A leucine in a loop near the C-terminus marks the site considered here on UPF0235 protein NITLEN_40402, from Nitrospiraceae. Around it lie a helix, a strand and the N-terminal tail. The binder is a nanobody of 121 residues, and both chains are numbered sequentially, without an antibody scheme. All structures and effects on binding described here are computed predictions, not laboratory measurements.

Target sequence: MTHPIVQDTKGGAIITIQVQPKASKSECVGLHGDALKVRVAAPPIDGRANDALLAFLAAQLKVPPSTLAIQAGAVGRHKRVLCTTLHAAEVLARLGLTAAKGPVV

Starting nanobody: QVQLVETGGGLVQPGGSLRLSCAASGFIGGILLMGWARQVPGKGLEWVSYIFGNGLIGYQDSVKGRFTISRDNAKSTVYLQMNSLKPEDTAVYYCATVTYDPETRLADSSWGQGTQVTVSS

Structure prediction before any mutation:
């Protein structure tokens, strides 16, 4: 199943993220191309921004932080984050990207 | 079963405009996204533009600023306004929707039959 932003892989779901550090709070703020834009309340030091991003995602996805890892882009703002315990559609749903109910028959 | 009815394709010269429409009915479960994908000749299927269920909108970089997606909630219809068309936009455009059921944790995709857009002088 192909989705924008989040893709299923053999090892879990990969989330494509553009990180914006130095925010007053961590939050999802929109889309940039095929990436989810996430502001993080952390300085632009990769270790701290990465930790803030993973903590935010763990809270949003309601998963243990140990199930999340930066798969690519540990340095820089463009990151791929692996979630080992959820598939892509569930990640998108838990990020709040669904409606409660769509049009019905 | 979701049913998708799409219209609006055709032949247009470079720089021209087209508006695609997709009416949807028959949903069960929550809408994760609705939007447009295209199959460019010799390439695979790619998302062009989409609206997530919460209203966030995405665009492929190559169409940003030229294409505008919109939705009429009362009609369950999604539109793609395509301006400043280029020959590389030539493709079959498909309306698509993805639903997600949090109880079963299953996603389901539905696709229209496709409409040809040809941009040629």
């Amino acid at each position: 199943m192909t989705h924008p932003i989040v893709q299923d892989t053999k090892g879990g779901a990969i989330i494509t993220i553009q990180v914006q550090p130095k925010a007053s709070k961590s939050e999802c703020v929109g889309l940039h191309g095929d990436a989810l834009k996430v502001r993080v309340a952390a300085p632009p030091i990769d270790g701290r921004a990465n930790d803030a991003l993973l903590a935010f995602l763990a809270a949003q996805l309601k998963v243990p932080p140990s199930t999340l890892a930066i798969q690519a882009g540990a340095v820089g703002r463009h990151k791929r984050v692996l979630c080992t315990t959820l598939h892509a559609a569930e990640v998108l749903a838990r990020l709040g990207l669904t409606a409660a109910k769509g049009p019905v028959v | 079963q979701v049913q998708l009815v799409e219209t609006g394709g055709g032949l247009v010269q470079p720089g021209g405009s087209l508006r695609l429409s997709c009416a949807a009915s028959g949903f069960i479960g929550g809408i994760l996204l609705m939007g447009w994908a295209r199959q460019v000749p010799g390439k695979g299927l790619e998302w062009v533009s989409y609206i997530f269920g919460n209203g966030l909108i995405g665009y492929q970089d190559s169409v940003k600023g030229r294409f505008t997606i919109s939705r009429d909630n009362a009609k369950s219809t999604v539109y793609l306004q395509m301006n400043s068309l280029k020959p590389e936009d030539t493709a079959v455009y498909y309306c698509a929707t993805v639903t997600y059921d949090p109880e079963t944790r299953l996603a389901d995709s539905s696709w229209g039959q496709g409409t040809q857009v040809t941009v040629s002088s």

In the starting model, the binder's CDR2 meets that leucine, target Leu97, while CDR1 and CDR3 share the helix around target Ala89. Each step makes one or more replacements in the parent sequence, the best design up to that point, and is judged against it.

The first step puts tyrosine in place of Phe27, arginine in place of Gly30 and arginine in place of Asn54. The two CDR1 residues only graze the target's C-terminal tail, whereas Asn54, in CDR2, hydrogen-bonds to the backbone of target Gly96 and Leu97. Under these replacements, the predicted interface becomes far weaker. No reliable pose emerges. Losing the asparagine is a plausible cause, but the three effects cannot be separated.

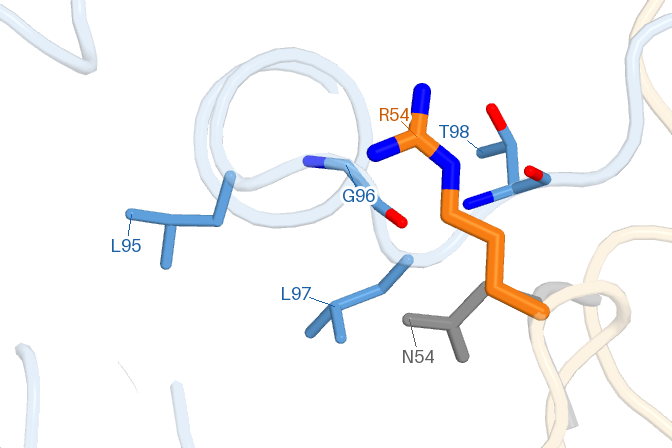
Arginine (orange) in place of Asn54 (gray), overlaid on the parent's pose beside target Gly96 and Leu97 (blue). These views use one predicted model apiece and draw its polar contacts as dashes; the text goes by what most predictions agree on, which may be fewer bonds.

The next step tries methionine in place of Leu32, a CDR1 residue resting against target Ala89, Leu92 and Thr98. This is expected to leave binding about as it is, and the parent stays. Methionine reaches the same residues, suggesting that a flexible nonpolar chain can fill this space much as leucine does.

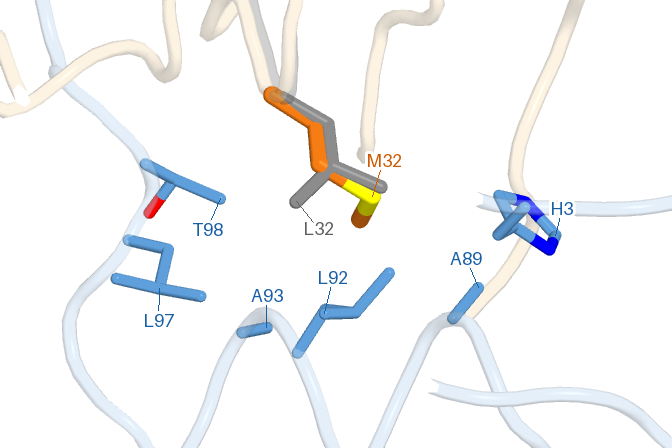
Methionine in place of Leu32, with target Ala89, Leu92 and Thr98.

Isoleucine in place of Asn54 alters only the residue bonded to the backbone of target Gly96 and Leu97. Swapped into the parent sequence, it impairs predicted binding. The model finds no dependable placement for the binder. Isoleucine is similar in size but has no amide, so the lost side-chain hydrogen bonding may be responsible.

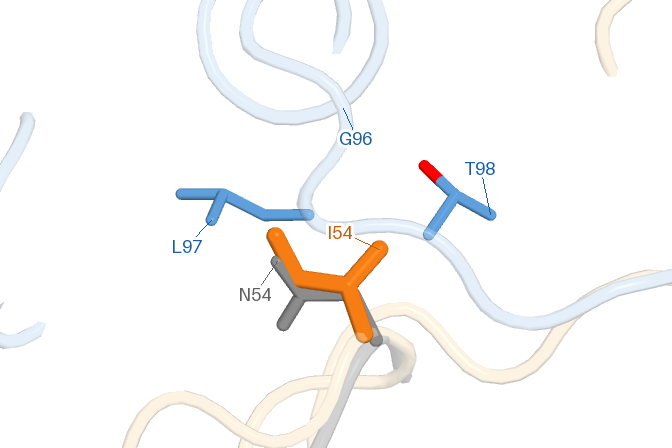
Isoleucine in place of Asn54, with target Gly96 and Leu97.

Tyrosine in place of Phe52 adds a hydroxyl to the CDR2 ring that sits among target Ile5, Leu31, Leu92 and Leu97. The computed verdict is destabilizing for binding. The pose becomes uncertain, perhaps because this hydrophobic pocket offers the hydroxyl neither room nor a partner.

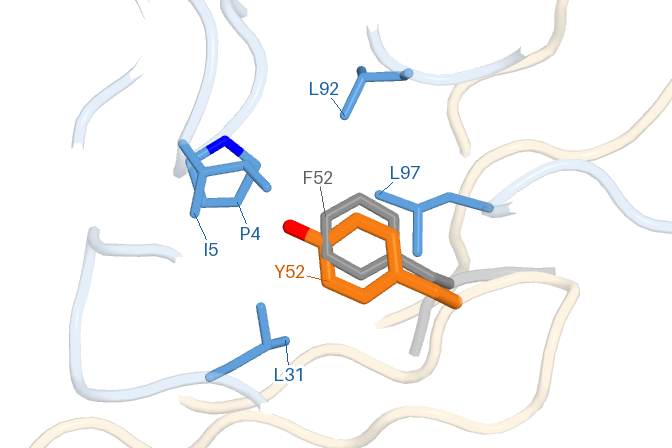
Tyrosine in place of Phe52, with target Ile5, Leu31, Leu92 and Leu97.

In CDR3, glutamine is tried in place of Ala107, which just brushes target Ala89. The modelled interface becomes neither appreciably stronger nor weaker, so alanine is kept. Glutamine lies against Ala89 and hydrogen-bonds to target His3, but the gain may be offset by the cost of immobilizing a flexible side chain and stripping it of water.

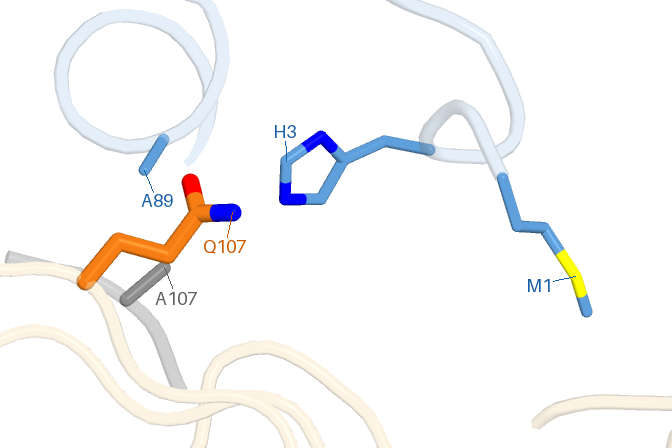
Glutamine in place of Ala107, with target His3 and Ala89.

The following step puts arginine in place of Phe27, whose ring has only a glancing contact with target Val104. The replacement is expected to weaken binding. No convincing complex is found, which so marginal a contact does not explain. Possibly CDR1 needs a nonpolar residue here to hold its shape.

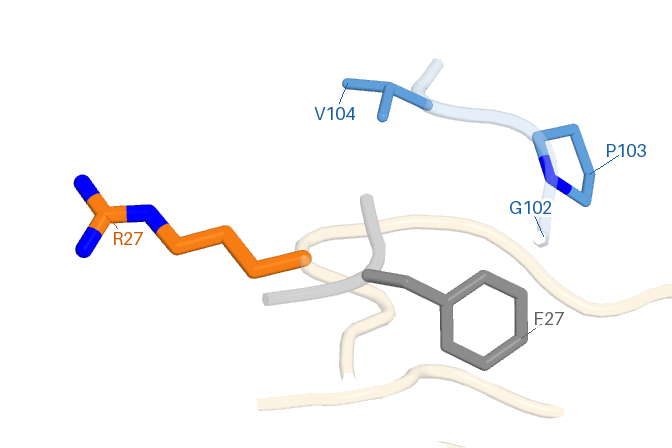
Arginine in place of Phe27, with target Pro103 and Val104.

One step combines leucine in place of Gly30, arginine in place of Tyr59 and threonine in place of Val98. All three original residues lie at the margin, near target Ala99 to Lys101, Gly33 and His3, respectively. Together, the replacements boost predicted binding, and the variant becomes the parent sequence. Binder Leu30 now lies against target Thr98, Ala99 and Ala100, and binder Leu32 gains target Leu97, while the other two new residues remain peripheral. Added nonpolar contact along the tail is a reasonable explanation, although no replacement is tested alone.

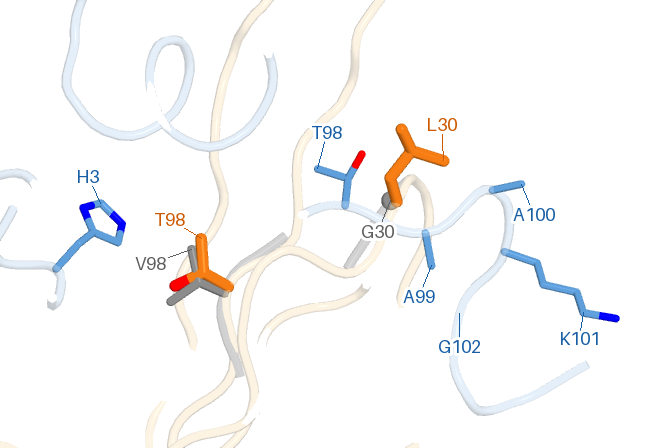
Leucine in place of Gly30 and threonine in place of Val98, with target His3 and Thr98 to Lys101.

Within CDR2, isoleucine in place of Phe52 is joined by glutamate in place of Leu56 and phenylalanine in place of Gly58. Phe52 fills the hydrophobic pocket, Leu56 covers target Gly30 and Leu31, and Gly58 skims target Leu31 and Gly33. The combination is predicted to be strongly destabilizing. It yields no trustworthy pose. An underfilled pocket, a charge against a nonpolar surface and added bulk could each contribute.

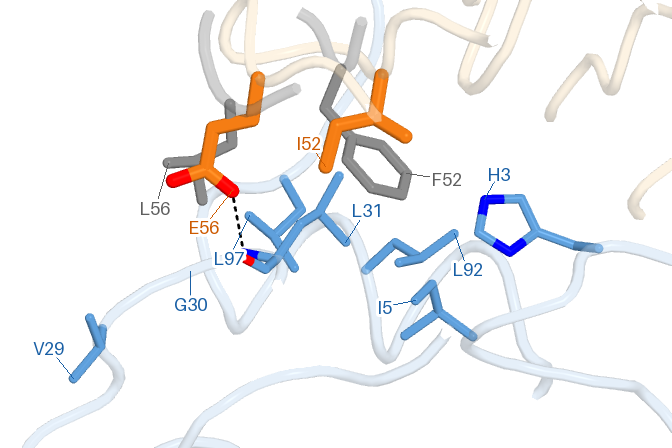
Isoleucine in place of Phe52 and glutamate in place of Leu56, with target Ile5, Gly30, Leu31 and Leu97.

Another step introduces leucine in place of Asn54, which still bonds to target Gly96 and Leu97. The computed interface becomes far weaker. As with isoleucine, the binder cannot be placed reliably, supporting the inference that this loop needs the polar amide to meet its backbone.

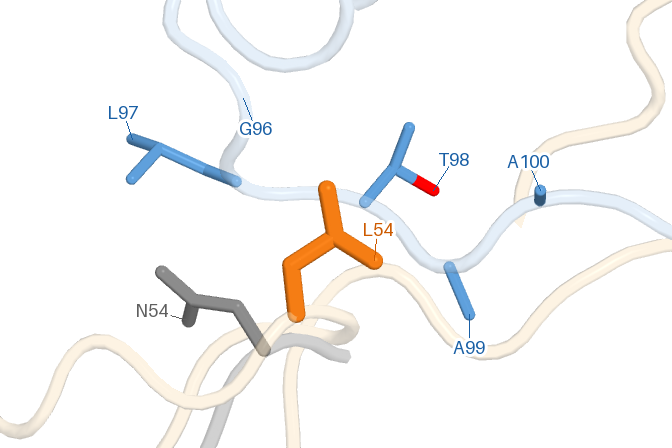
Leucine in place of Asn54, with target Gly96 and Leu97.

Tryptophan in place of Tyr100 enlarges the CDR3 ring lying on target Ala89, Glu90 and Ala93. It is expected to improve binding and is carried forward. Tryptophan keeps those partners and also reaches target Thr98. Elsewhere, the binder's own Thr98 settles against target His3, and binder Leu30 loses target Ala99. The small alanines probably leave a flat patch of helix that the broader indole covers more fully.

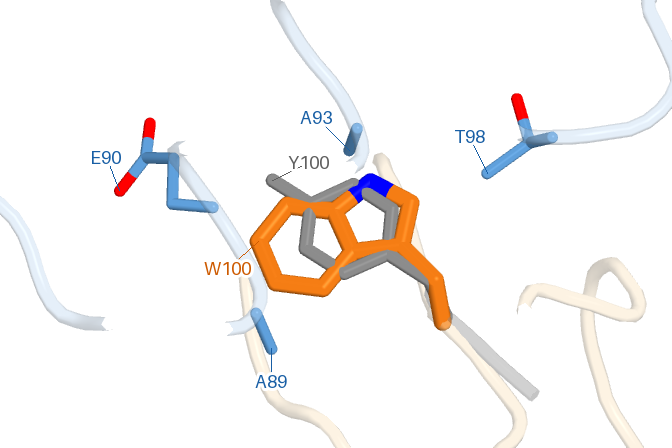
Tryptophan in place of Tyr100, with target Ala89, Glu90, Ala93 and Thr98.

Phenylalanine is next tried in place of Ile57, a CDR2 residue scarcely in contact with target Leu31. In the parent sequence, this change impairs modelled binding. The new ring is just as peripheral, so the contacts do not account for the loss.

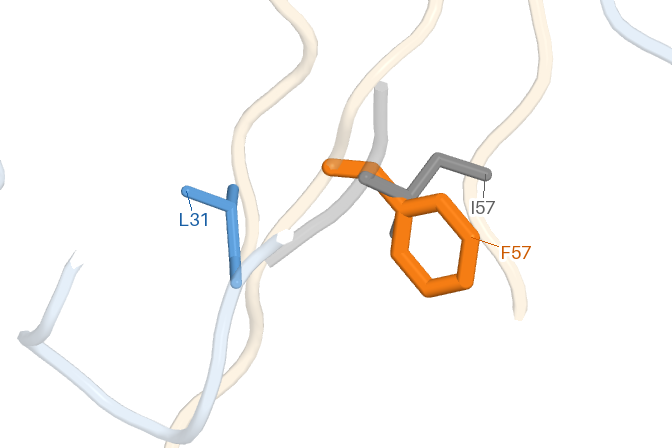
Phenylalanine in place of Ile57, with target Leu31.

Arginine in place of Leu32 brings a charge to a position now enclosed by target Ala89, Leu92, Leu97 and Thr98. The predicted verdict is severely destabilizing. No credible pose remains, presumably because a long, charged side chain is costly to bury where leucine and methionine both fit.

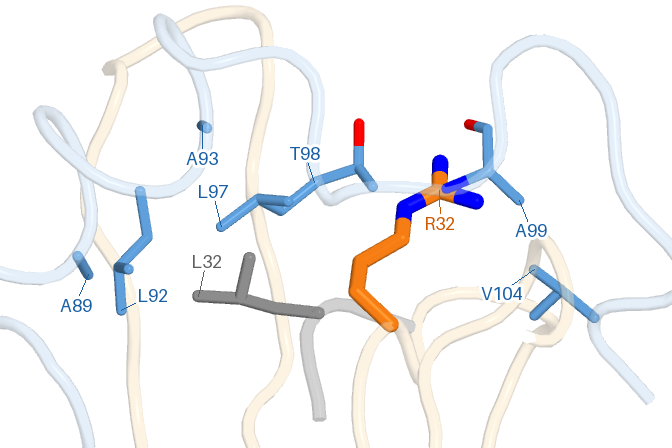
Arginine in place of Leu32, overlaid on the parent's pose with target Ala89, Leu92, Leu97 and Thr98.

A further step puts leucine in place of Phe27, which in the current parent grazes target Val105. Under this replacement, the predicted interface becomes stronger, and the variant is adopted as the parent sequence. Leucine makes only a faint contact, with target Pro103, so the interface offers no clear explanation. A smaller residue that stays nonpolar, unlike arginine, may suit the conformation of CDR1.

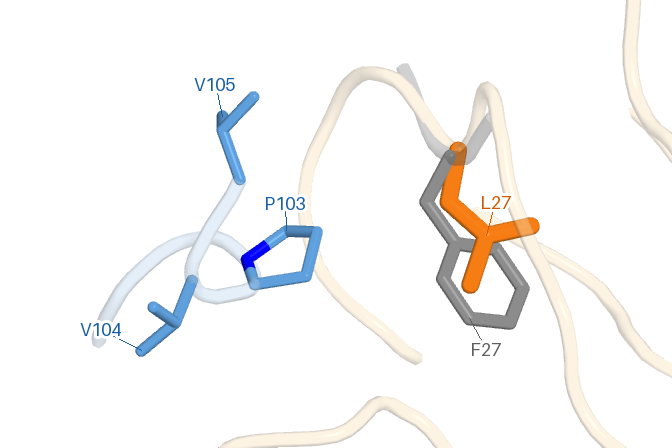
Leucine in place of Phe27, with target Pro103 to Val105.

Tyrosine in place of Gly58 adds a ring where the binder only skims target Leu31. It is expected to weaken binding greatly. The tyrosine does meet target Pro4 and hydrogen-bond to target Asp34, and binder Trp111 gains target Met1. However, binder Leu30, Leu33 and Tyr50 lose their packing against target Lys101, Pro4 and Ile5, respectively. The ring appears to make its contacts by disturbing the fit elsewhere.

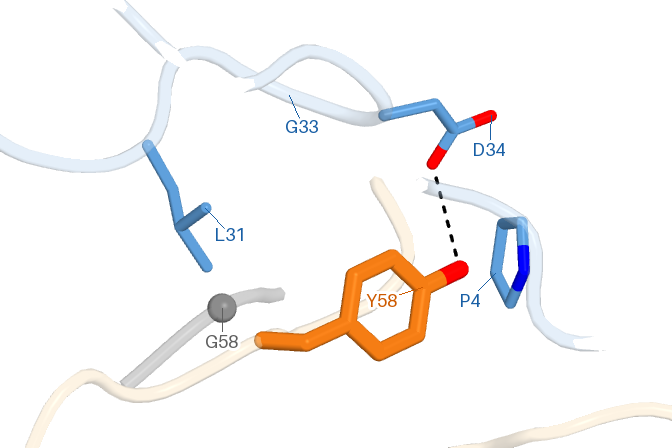
Tyrosine in place of Gly58, with target Pro4, Leu31 and Asp34.

Tyrosine is then tried in place of Leu32, amid target Ala89, Leu92, Leu97 and Thr98. Swapped into the parent, it sharply impairs predicted binding. The binder's position is left unresolved. A rigid ring with a polar tip is probably too large for a space suited to aliphatic chains.

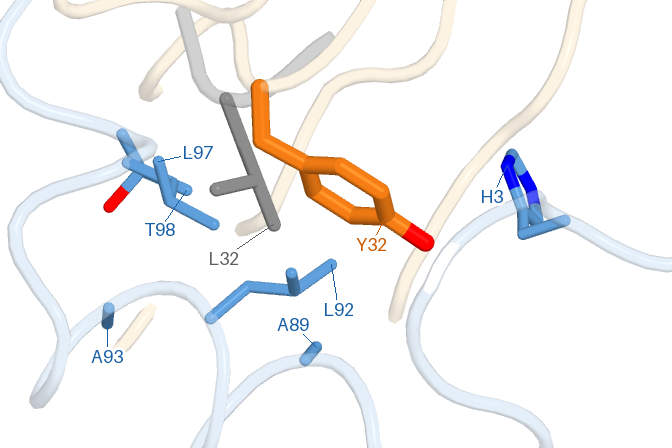
Tyrosine in place of Leu32, with target Ala89, Leu92, Leu97 and Thr98.

Leucine in place of Gly58 sets an aliphatic side chain at the edge of target Leu31. The computed verdict is heavily destabilizing. No secure pose is obtained. Taken with tyrosine, this suggests that there is little room here, or that CDR2 relies on the backbone freedom of glycine.

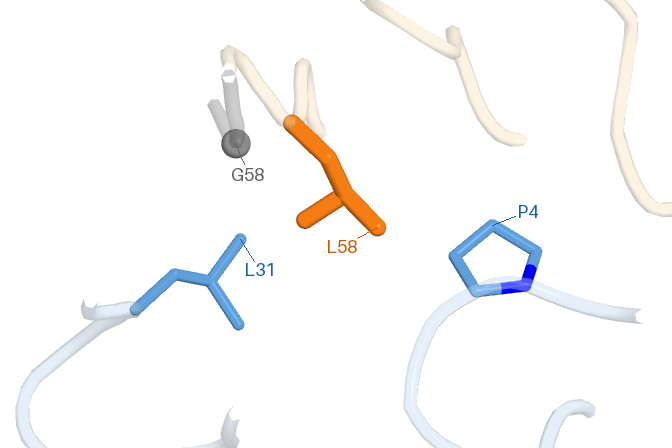
Leucine in place of Gly58, with target Pro4 and Leu31.

Glutamate in place of Leu106 alters a CDR3 residue with no persistent target contact. The predicted interface stays about as strong, and the parent is retained. Glutamate likewise finds no lasting partner, which probably explains why its charge is tolerated.

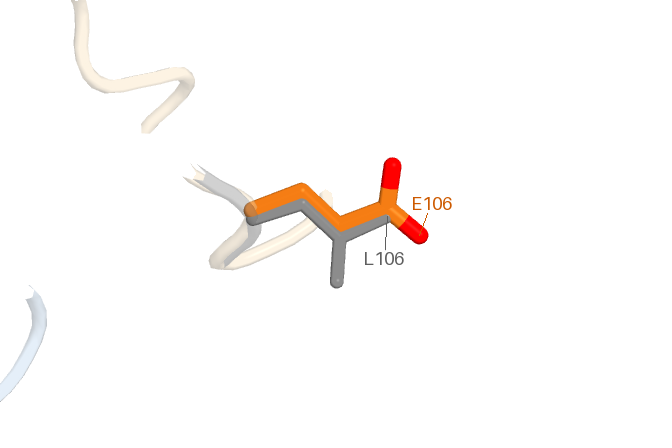
Glutamate in place of Leu106, with no target residue near enough to be drawn.

Lysine in place of Leu33 comes with aspartate in place of Gly53 and glutamine in place of Leu56. Leu33 rests on target Pro4, Gly53 forms a backbone hydrogen bond with target Leu97, and Leu56 covers target Gly30. The set is expected to weaken binding drastically. The complex cannot be modelled with confidence. Polar groups on nonpolar contacts, or crowding of the backbone pairing, may be responsible, but the individual shares are unknown.

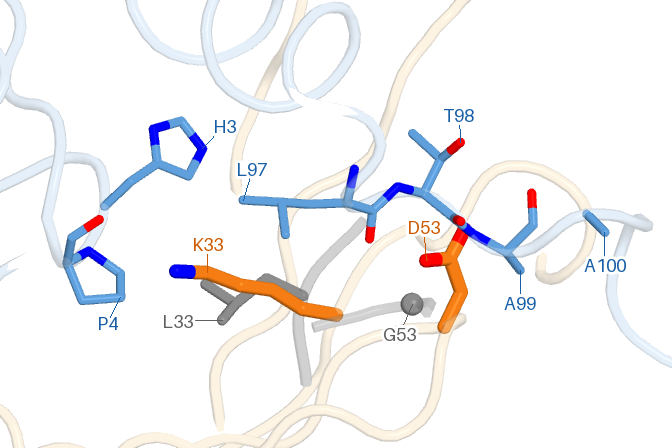
Lysine in place of Leu33 and aspartate in place of Gly53, overlaid on the parent's pose with target Pro4 and Leu97.

The best design overall carries Leu27, Leu30, Arg59, Thr98 and Trp100. Its interface is modelled with confidence, and its predicted binding is far better than that of the starting nanobody.

Final nanobody: QVQLVETGGGLVQPGGSLRLSCAASGLIGLILLMGWARQVPGKGLEWVSYIFGNGLIGRQDSVKGRFTISRDNAKSTVYLQMNSLKPEDTAVYYCATTTWDPETRLADSSWGQGTQVTVSS

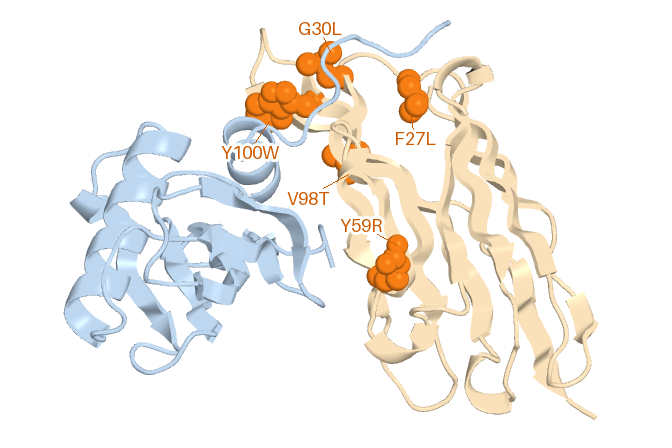
The whole final complex, with the target pale blue, the binder pale orange and side chains that differ from the start as orange spheres.

For this target, the predictions favor a closely fitted nonpolar core bordered by backbone hydrogen bonds. On the binder, position 52 is best served by phenylalanine in the pocket around target Leu97, position 32 by leucine or methionine against the helix, and position 100 by tryptophan over the helix's alanines. Asn54 supplies an amide to the target's Gly96 backbone, while binder Gly53 and Ile31 pair with the backbone of target Leu97 and Ala99. Binder Leu33, Trp47 and Tyr50 cover target Pro4, although none is varied alone. At the rim, leucine is preferred at position 27, and leucine at 30 has support only as part of a combination.

The predictions argue against a hydroxyl on the ring at binder position 52, charge or aromatic bulk at 32, aliphatic replacements at 54, arginine at 27, phenylalanine at 57 and large side chains in place of Gly58. Positions 106 and 107 tolerate the polar residues tried, but new contacts at the edge are not expected to repay a disturbed fit at the core.